# Designing a minibinder against archaeal CheY

The target is the chemotaxis protein CheY, from Archaea.

Target sequence: MAKILVVDDSFDDLETIKQVLETKKHEVTVATNGAQALNAAKITNFDLILLDIQMPTLSGYDLIGLLKEKMNGRTKVVFVSIIPRREADLTEVDGFIQKPFSPKAVLEEVGRMLAA

Starting binder sequence: SLEERYLRAMREDFRQIVEILREIMGPDEHRRTVAFLRERFRENLRRAREQFRRARAGEGPLPKNADQ

In silico complex, binder last:
């Protein structure tokens, strides 16, 4: 069981990821934009953040710096994105989930992050 | 319009980010951070306007989730 923040401007993707993670009894907080994500991170020390890259106001690339500045060194960050893995800059993250995703792919990457 | 609603939502989100950052960093750090983020935000606004322009011309899709 872990505290997980999921940040994505797609309601359908947020709900899907939330439901998948809750089958493993993770405590999931969702955010549809950067403001919600920063508010959540201000209140809670998350074990894992799943962060979409392509969002309208500020991208996942823009937000990760803000989130990392306030995280402790144990928080893992995983990009979840339609951007192909080889085109994404993964230097600031611990993992990657390609959209479209299966429940299995989500659970495997989350499991890997939490075991490390 | 759909475009104006979308851009207004972006501006409101950015305004809220600026306010949240004021609560969690000192004034010098806030000023520097917001200046950097405002440039990134202006770029994202320009990209969204271009996406709407292209969509009206039949040359591409609307921005992601624009009709939500």
């Amino acid at each position: 069981m872990a505290k997980i923040l999921v940040v994505d401007d797609s309601f359908d993707d947020l709900e899907t990821i939330k439901q998948v993670l809750e089958t493993k009894k993770h405590e999931v907080t969702v955010a549809t934009n950067g403001a919600q994500a920063l508010n959540a991170a201000k209140i809670t020390n998350f074990d894992l953040i799943l962060l979409d890259i392509q969002m309208p106001t500020l991208s996942g690339y823009d937000l990760i710096g803000l989130l990392k500045e306030k995280m402790n060194g144990r928080t893992k960050v995983v990009f979840v994105s339609i951007i192909p893995r080889r085109e994404a800059d993964l230097t600031e993250v611990d993992g990657f989930i390609q959209k479209p995703f299966s429940p299995k792919a989500v659970l495997e990457e989350v499991g890997r992050m939490l075991a490390a | 319009s759909l475009e104006e609603r979308y851009l207004r939502a972006m501006r409101e989100d950015f305004r809220q980010i600026v306010e949240i950052l004021r609560e969690i960093m000192g004034p010098d750090e806030h000023r520097r951070t917001v200046a950097f983020l405002r440039e990134r935000f202006r770029e994202n606004l320009r990209r969204a306007r271009e996406q709407f322009r292209r969509a009206r011309a039949g040359e591409g899709p609307l921005p992601k989730n624009a009709d939500q």

All structures and binding outcomes here are computed predictions, and none comes from an experiment.

## Round 1: I20M and K64R

In the starting design, our baseline, binder Ile20 rests on target Ala35, Leu38 and Asn39, while Lys64 forms salt bridges with target Asp9 and Asp52. What do I20M and K64R do?

Result: The pair is predicted to be deleterious. Arg64 keeps both salt bridges but packs less against Asp9, and Met20 loses Leu38. Either replacement could be responsible.

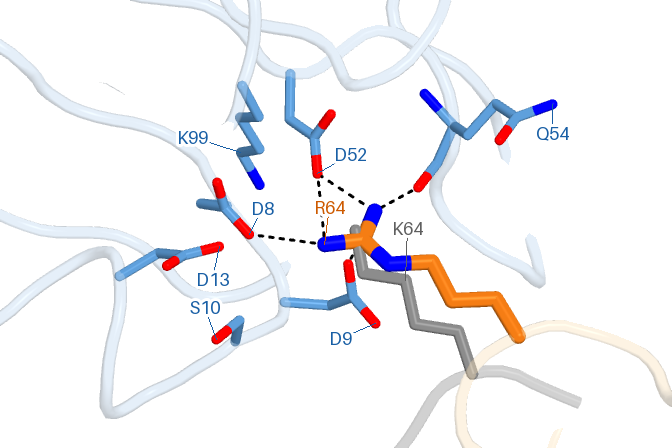
K64R near target Asp9, Asp52 and Gln54, with the old side chain gray, the new one orange and target residues blue. Dashes in these pictures mark polar contacts in a single prediction; only those that persist from model to model count as bonds in the text.

## Round 2: R40F

Arg40, on the binder's second helix, forms a salt bridge with target Asp62. How does R40F fare?

Result: This replacement is predicted to be deleterious. Phe40 still touches Asp62, but a ring with no charge or hydrogen-bonding group is probably a poor partner for a carboxylate.

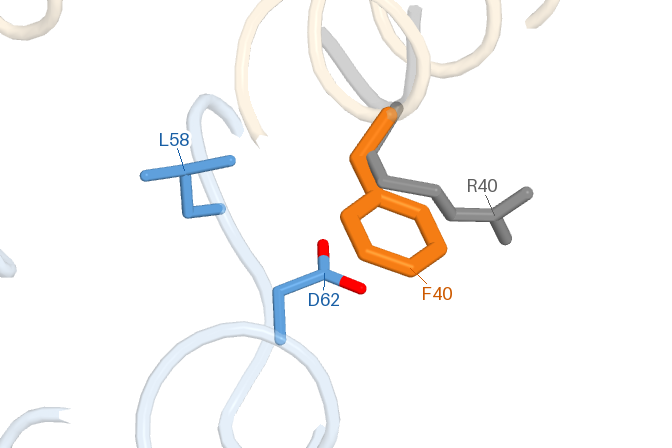
R40F beside target Leu58 and Asp62.

## Round 3: D13Q

Asp13, on the binder's first helix, hydrogen-bonds to target Thr57 and the backbone of Ala35. What follows from D13Q?

Result: The predicted effect is deleterious. Gln13 keeps the bond to Thr57 but loses the one to Ala35, suggesting that the shorter, charged aspartate fits better between them.

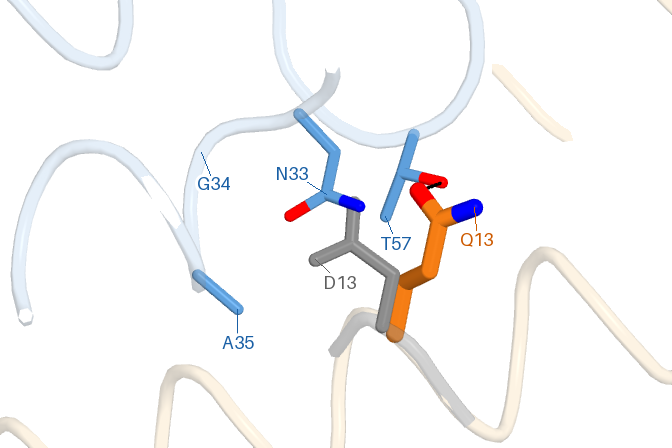
D13Q among target Asn33, Gly34, Ala35 and Thr57.

## Round 4: I17N and L37V

Binder Ile17 lies against target Gly34, Ala35, Leu38 and Leu58, and binder Leu37 also touches Leu58. What happens with I17N and L37V?

Result: Together they are predicted to be strongly deleterious. The binder shifts, and its Tyr6 and Met10 leave target Pro56. Val37 still reaches Leu58, while Asn17 gives up both leucines and bonds to the Ala35 backbone. Lost hydrophobic packing is a plausible cause, though neither replacement is tested alone.

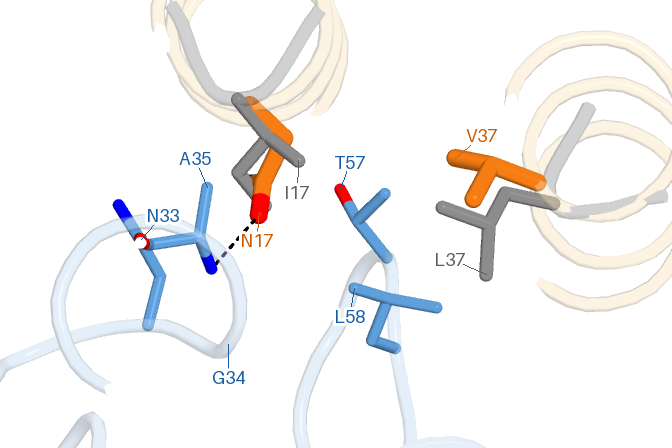
I17N and L37V near target Ala35, Thr57 and Leu58, with the old binder laid onto the new pose.

## Round 5: L21I and E23A

On the binder's first helix, Leu21 contacts target Leu66 and Glu23 pairs with target Lys42. How do L21I and E23A compare?

Result: The combination is predicted to be deleterious. Ile21 only grazes target Leu38 and Leu66, and Ala23 cannot form the salt bridge. Both losses may contribute.

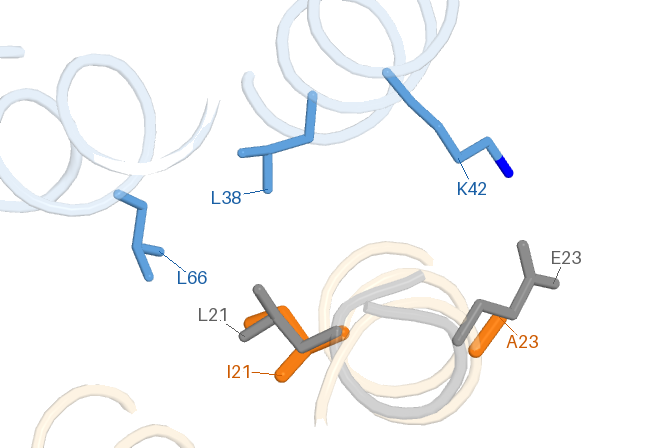
L21I and E23A near target Leu38, Lys42 and Leu66.

## Round 6: L21W

Binder Leu21 sits against target Leu66. What does the larger ring of L21W do there?

Result: It is predicted to be deleterious. Trp21 keeps Leu66 and also reaches target Glu69, so lost contact does not explain the outcome. Leucine's shape may simply fit better.

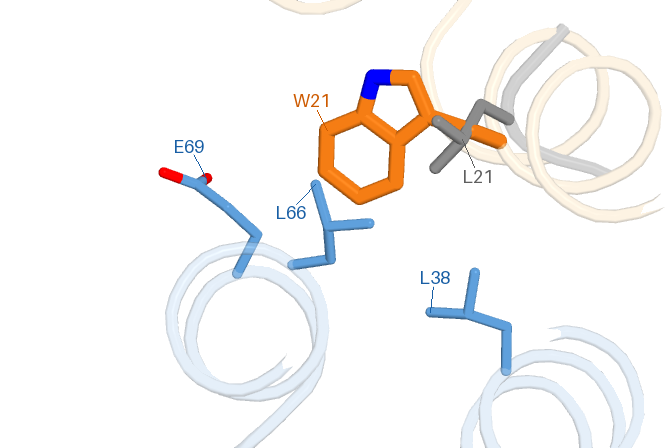
L21W near target Leu38, Leu66 and Glu69.

## Round 7: I20M and N44W

Binder Ile20 covers target Ala35, Leu38 and Asn39, and Asn44 hydrogen-bonds to the backbone of target Thr57. What comes of I20M with N44W?

Result: The prediction is strongly deleterious. The binder has no reliable placement, so its new contacts cannot be read. Tryptophan may crowd a small polar site, but the methionine could share the blame.

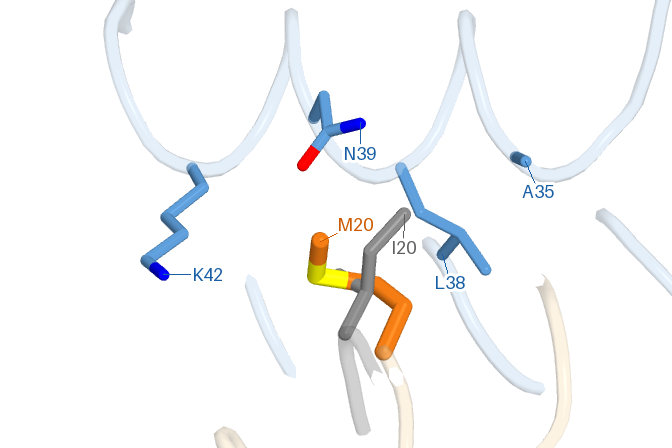
I20M with target Ala35, Leu38, Asn39 and Lys42.

## Round 8: I24L

Binder Ile24 leans on target Lys42 and Lys70, and its backbone hydrogen-bonds to Lys70. Does I24L matter?

Result: The replacement is predicted to be neutral and is not kept. Leu24 touches both lysines without the backbone bond, so isoleucine's exact shape seems unimportant here.

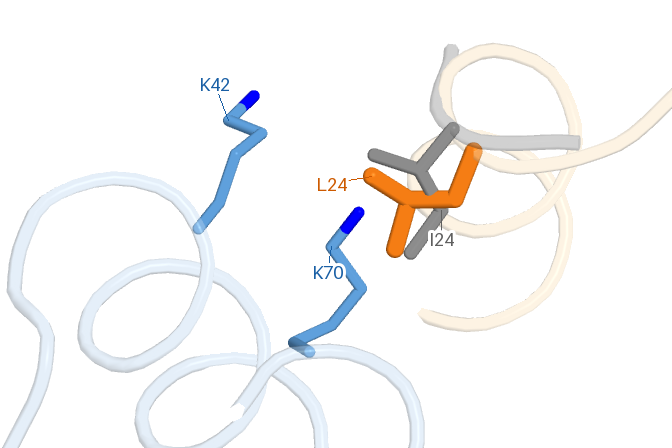
I24L beside target Lys42 and Lys70.

## Round 9: I20Y

Binder Ile20 meets target Ala35, Leu38 and Asn39. What is the effect of I20Y?

Result: Tyrosine is predicted to be deleterious. It gains a hydrogen bond to Asn39 but loses Leu38, as methionine does in round 1, and binder Tyr6 and Met10 leave target Pro56. A compact side chain probably seats the helix better.

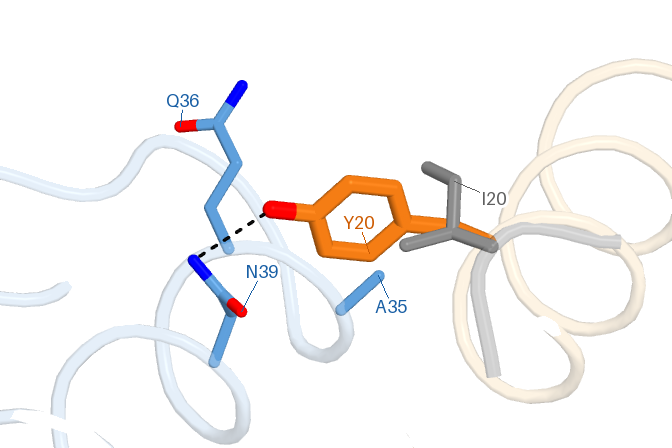
I20Y near target Ala35, Gln36 and Asn39, with the old binder laid onto the new pose.

## Round 10: I24D and E43Q

Binder Ile24 touches target Lys42 and Lys70, while Glu43, on the second helix, has no lasting contact with the target. What do I24D and E43Q bring?

Result: The pair is predicted to be beneficial, and both enter the baseline. Asp24 forms a salt bridge with Lys70, while Gln43 stays clear of the target. Charge pairing is an appealing explanation, but removing a negative charge at position 43 could also help against this acidic protein.

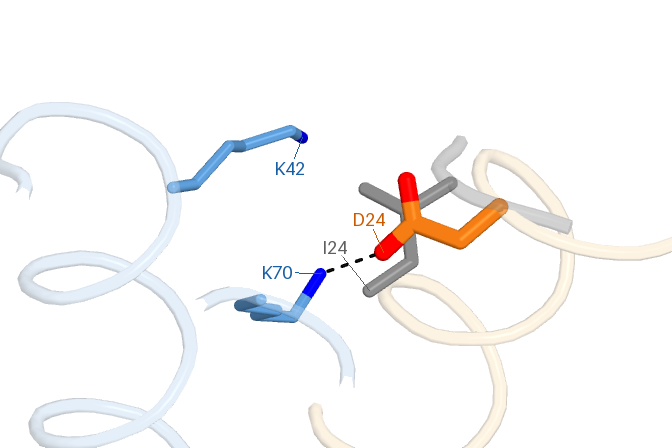
I24D beside target Lys42 and Lys70.

## Round 11: D24F and K64H

Binder Asp24 now pairs with target Lys70. Lys64, in the binder's tail, pairs with target Asp9 and Asp52 and bonds to the Gln54 backbone. How do D24F and K64H fare?

Result: They are predicted to be deleterious. Phe24 lies against target Leu38, Lys42 and Lys70, and His64 makes only a hydrogen bond to Asp9. The new packing apparently fails to offset the salt bridges lost at both sites.

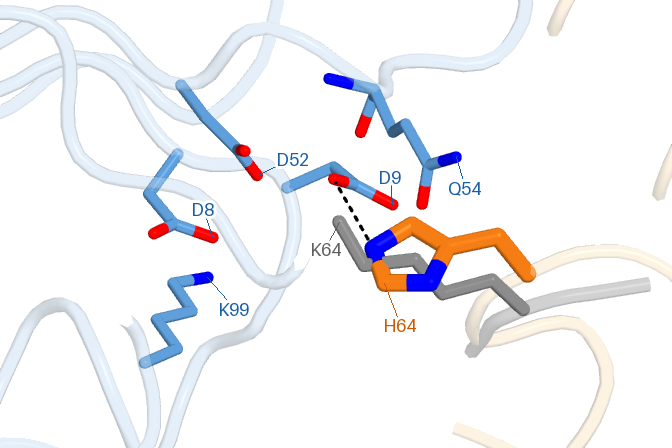
K64H near target Asp9, Asp52, Gln54 and Lys99.

## Round 12: L37R and R40N

Binder Leu37 touches target Leu58 and Leu66, and Arg40 pairs with target Asp62. What happens with L37R and R40N?

Result: The predicted effect is neutral, and the baseline stands. Arg37 keeps Leu58 and takes over the salt bridge, while Asn40 hydrogen-bonds to Asp62. It seems the positive charge can come from either position.

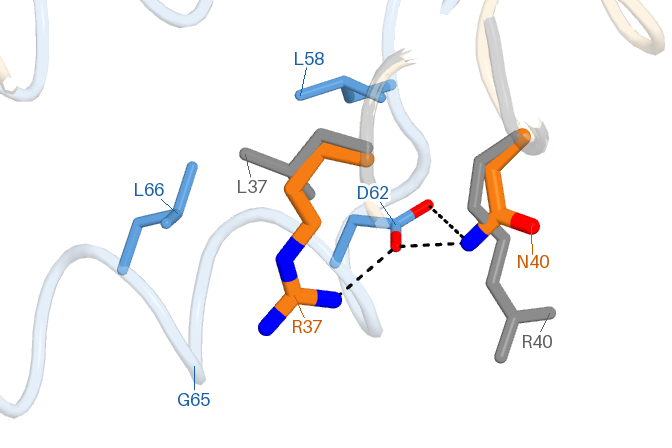
L37R and R40N near target Leu58, Asp62 and Leu66.

## Round 13: D67L

Asp67, in the binder's tail, makes no stable contact with the target. What does D67L do?

Result: This replacement is predicted to be beneficial and joins the baseline. Leu67 makes no stable contact either, but neighboring Gln68 gains a hydrogen bond to the backbone of target Asp9. Removing a negative charge may help the tail settle near the target's aspartates.

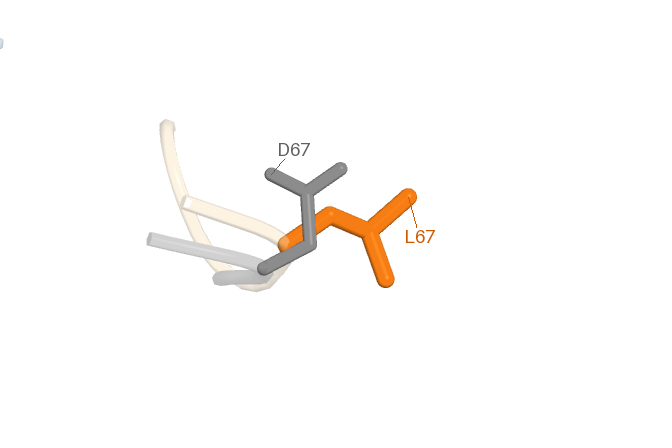
D67L, with no target residue close enough to be drawn.

## Round 14: I17L

Binder Ile17 packs against target Gly34, Ala35 and Leu38. How does its isomer perform in I17L?

Result: Leucine is predicted to be deleterious. It trades Gly34 for target Leu58, while binder Asp13 loses its bond to Ala35 and Ile20 loses Leu38. Shape, as well as hydrophobicity, appears to matter here.

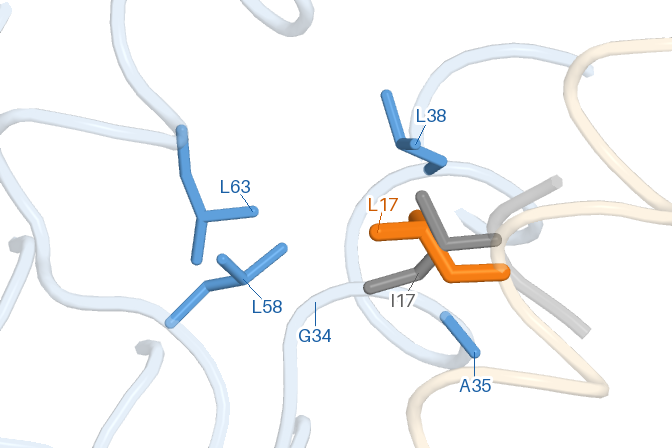
I17L among target Gly34, Ala35, Leu38 and Leu58.

## Round 15: Q68T

Gln68, the binder's terminal residue, touches target Phe11 and hydrogen-bonds to the backbone of Asp9 and Phe11. What follows from Q68T?

Result: The change is predicted to be deleterious. Thr68 holds none of these contacts, probably because it is too short.

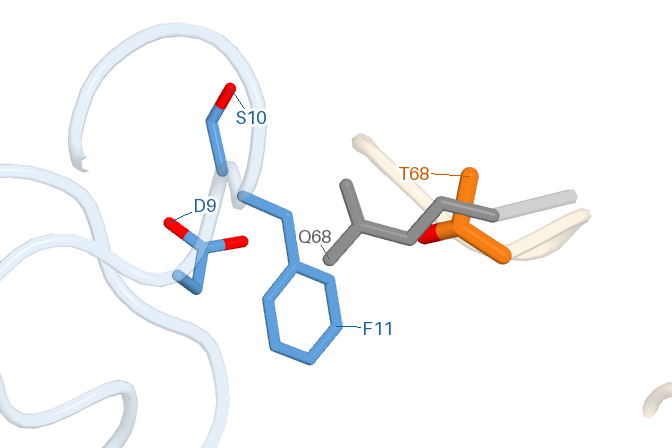
Q68T near target Asp9, Ser10 and Phe11.

## Round 16: D13S and R40Y

Binder Asp13 bonds to target Ala35 and Thr57, and Arg40 pairs with target Asp62. What do D13S and R40Y do together?

Result: They are predicted to be strongly deleterious. Ser13 merely touches Thr57, and Tyr40 touches Asp62 without a salt bridge. Both losses probably count, in keeping with rounds 2 and 3.

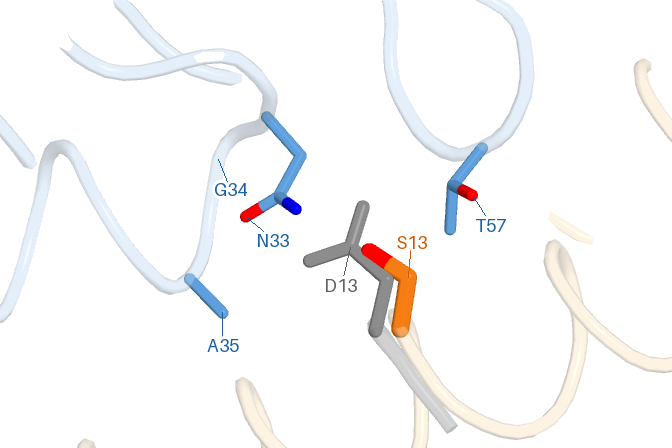
D13S among target Asn33, Gly34, Ala35 and Thr57.

## Round 17: D13Y and K64M

Binder Asp13 links target Ala35 and Thr57, while Lys64 pairs with target Asp9 and Asp52. What comes of D13Y with K64M?

Result: A strongly deleterious effect is predicted. Tyr13 swaps its hydrogen bonds for one to the target's Gly34 backbone, and Met64 lies on target Gln54 and Met55 without salt bridges. Binder Tyr6 and Met10 also leave target Pro56. Bulk at one site and lost charge at the other may both contribute.

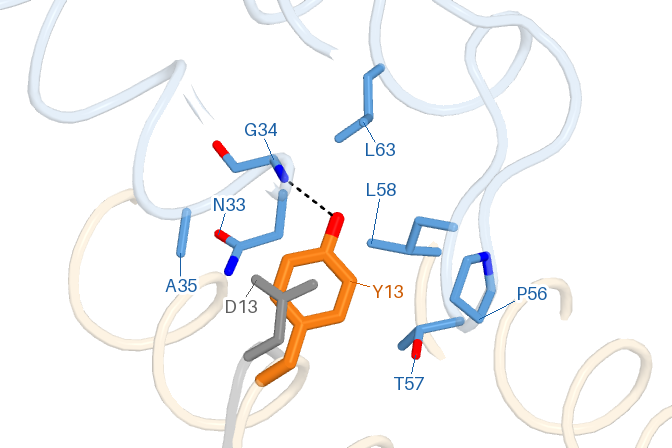
D13Y near target Gly34, Ala35, Pro56 and Thr57.

## Round 18: L37W and N65Y

Binder Leu37 rests on target Leu58, while Asn65 bonds to target Asp9 and touches Ser10. How do L37W and N65Y fare?

Result: The pair is predicted to be strongly deleterious. Trp37 spreads across target Leu58, Asp62 and Leu66, and binder Phe14 loses Leu58. Tyr65 touches Asp9 and Ser10 without the hydrogen bond. Crowding, the missing bond or both may be responsible.

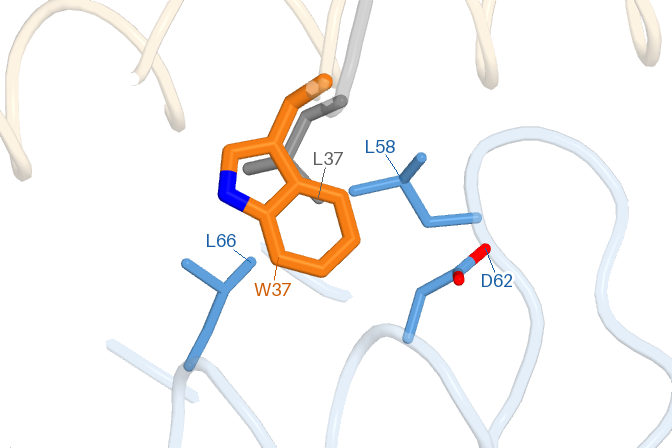
L37W near target Leu58, Asp62 and Leu66.

## What does CheY want from a binder?

The best design carries I24D, E43Q and D67L. Together they are predicted to be strongly beneficial relative to the start, and the interface is modelled with confidence.

Final binder sequence: SLEERYLRAMREDFRQIVEILREDMGPDEHRRTVAFLRERFRQNLRRAREQFRRARAGEGPLPKNALQ

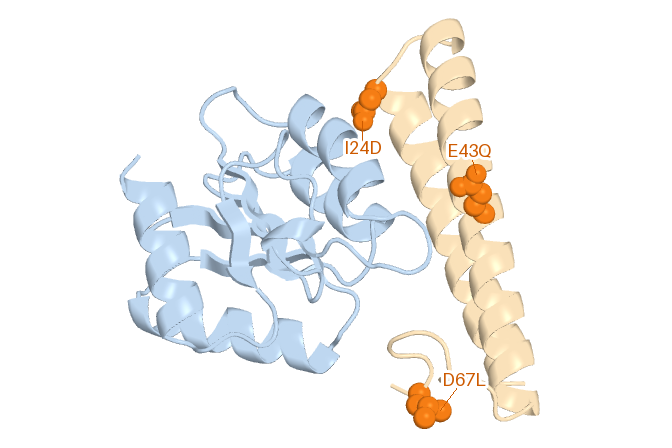
The final complex, with the target pale blue, the binder pale orange and the side chains that differ from the start as orange spheres.

The predictions favor compact hydrophobic side chains along the binder's first helix: Ile17 and Ile20 over target Ala35 and Leu38, and Leu21 on target Leu66. Binder Tyr6, Met10, Phe14 and Phe41 cover the target loop from Pro56 to Leu58, though none is varied here.

Around this core, they favor matched polar groups. Binder Asp13 bonds to target Ala35 and Thr57, and Asn44 to the Thr57 backbone. Acids at binder positions 23 and 24 face target Lys42 and Lys70, and an arginine at 40 faces target Asp62, or at 37 when paired with Asn40. In the tail, binder Lys64 meets target Asp9 and Asp52, while Asn65 and Gln68 bond to the target loop around Asp9.

The predictions also favor removing negative charge away from direct contacts, at binder position 67 and possibly 43. They disfavor aromatic replacements at 20, 21 and 40, reshaping Ile17 or Asp13, shortening Gln68, and giving up salt bridges or hydrogen bonds for extra bulk.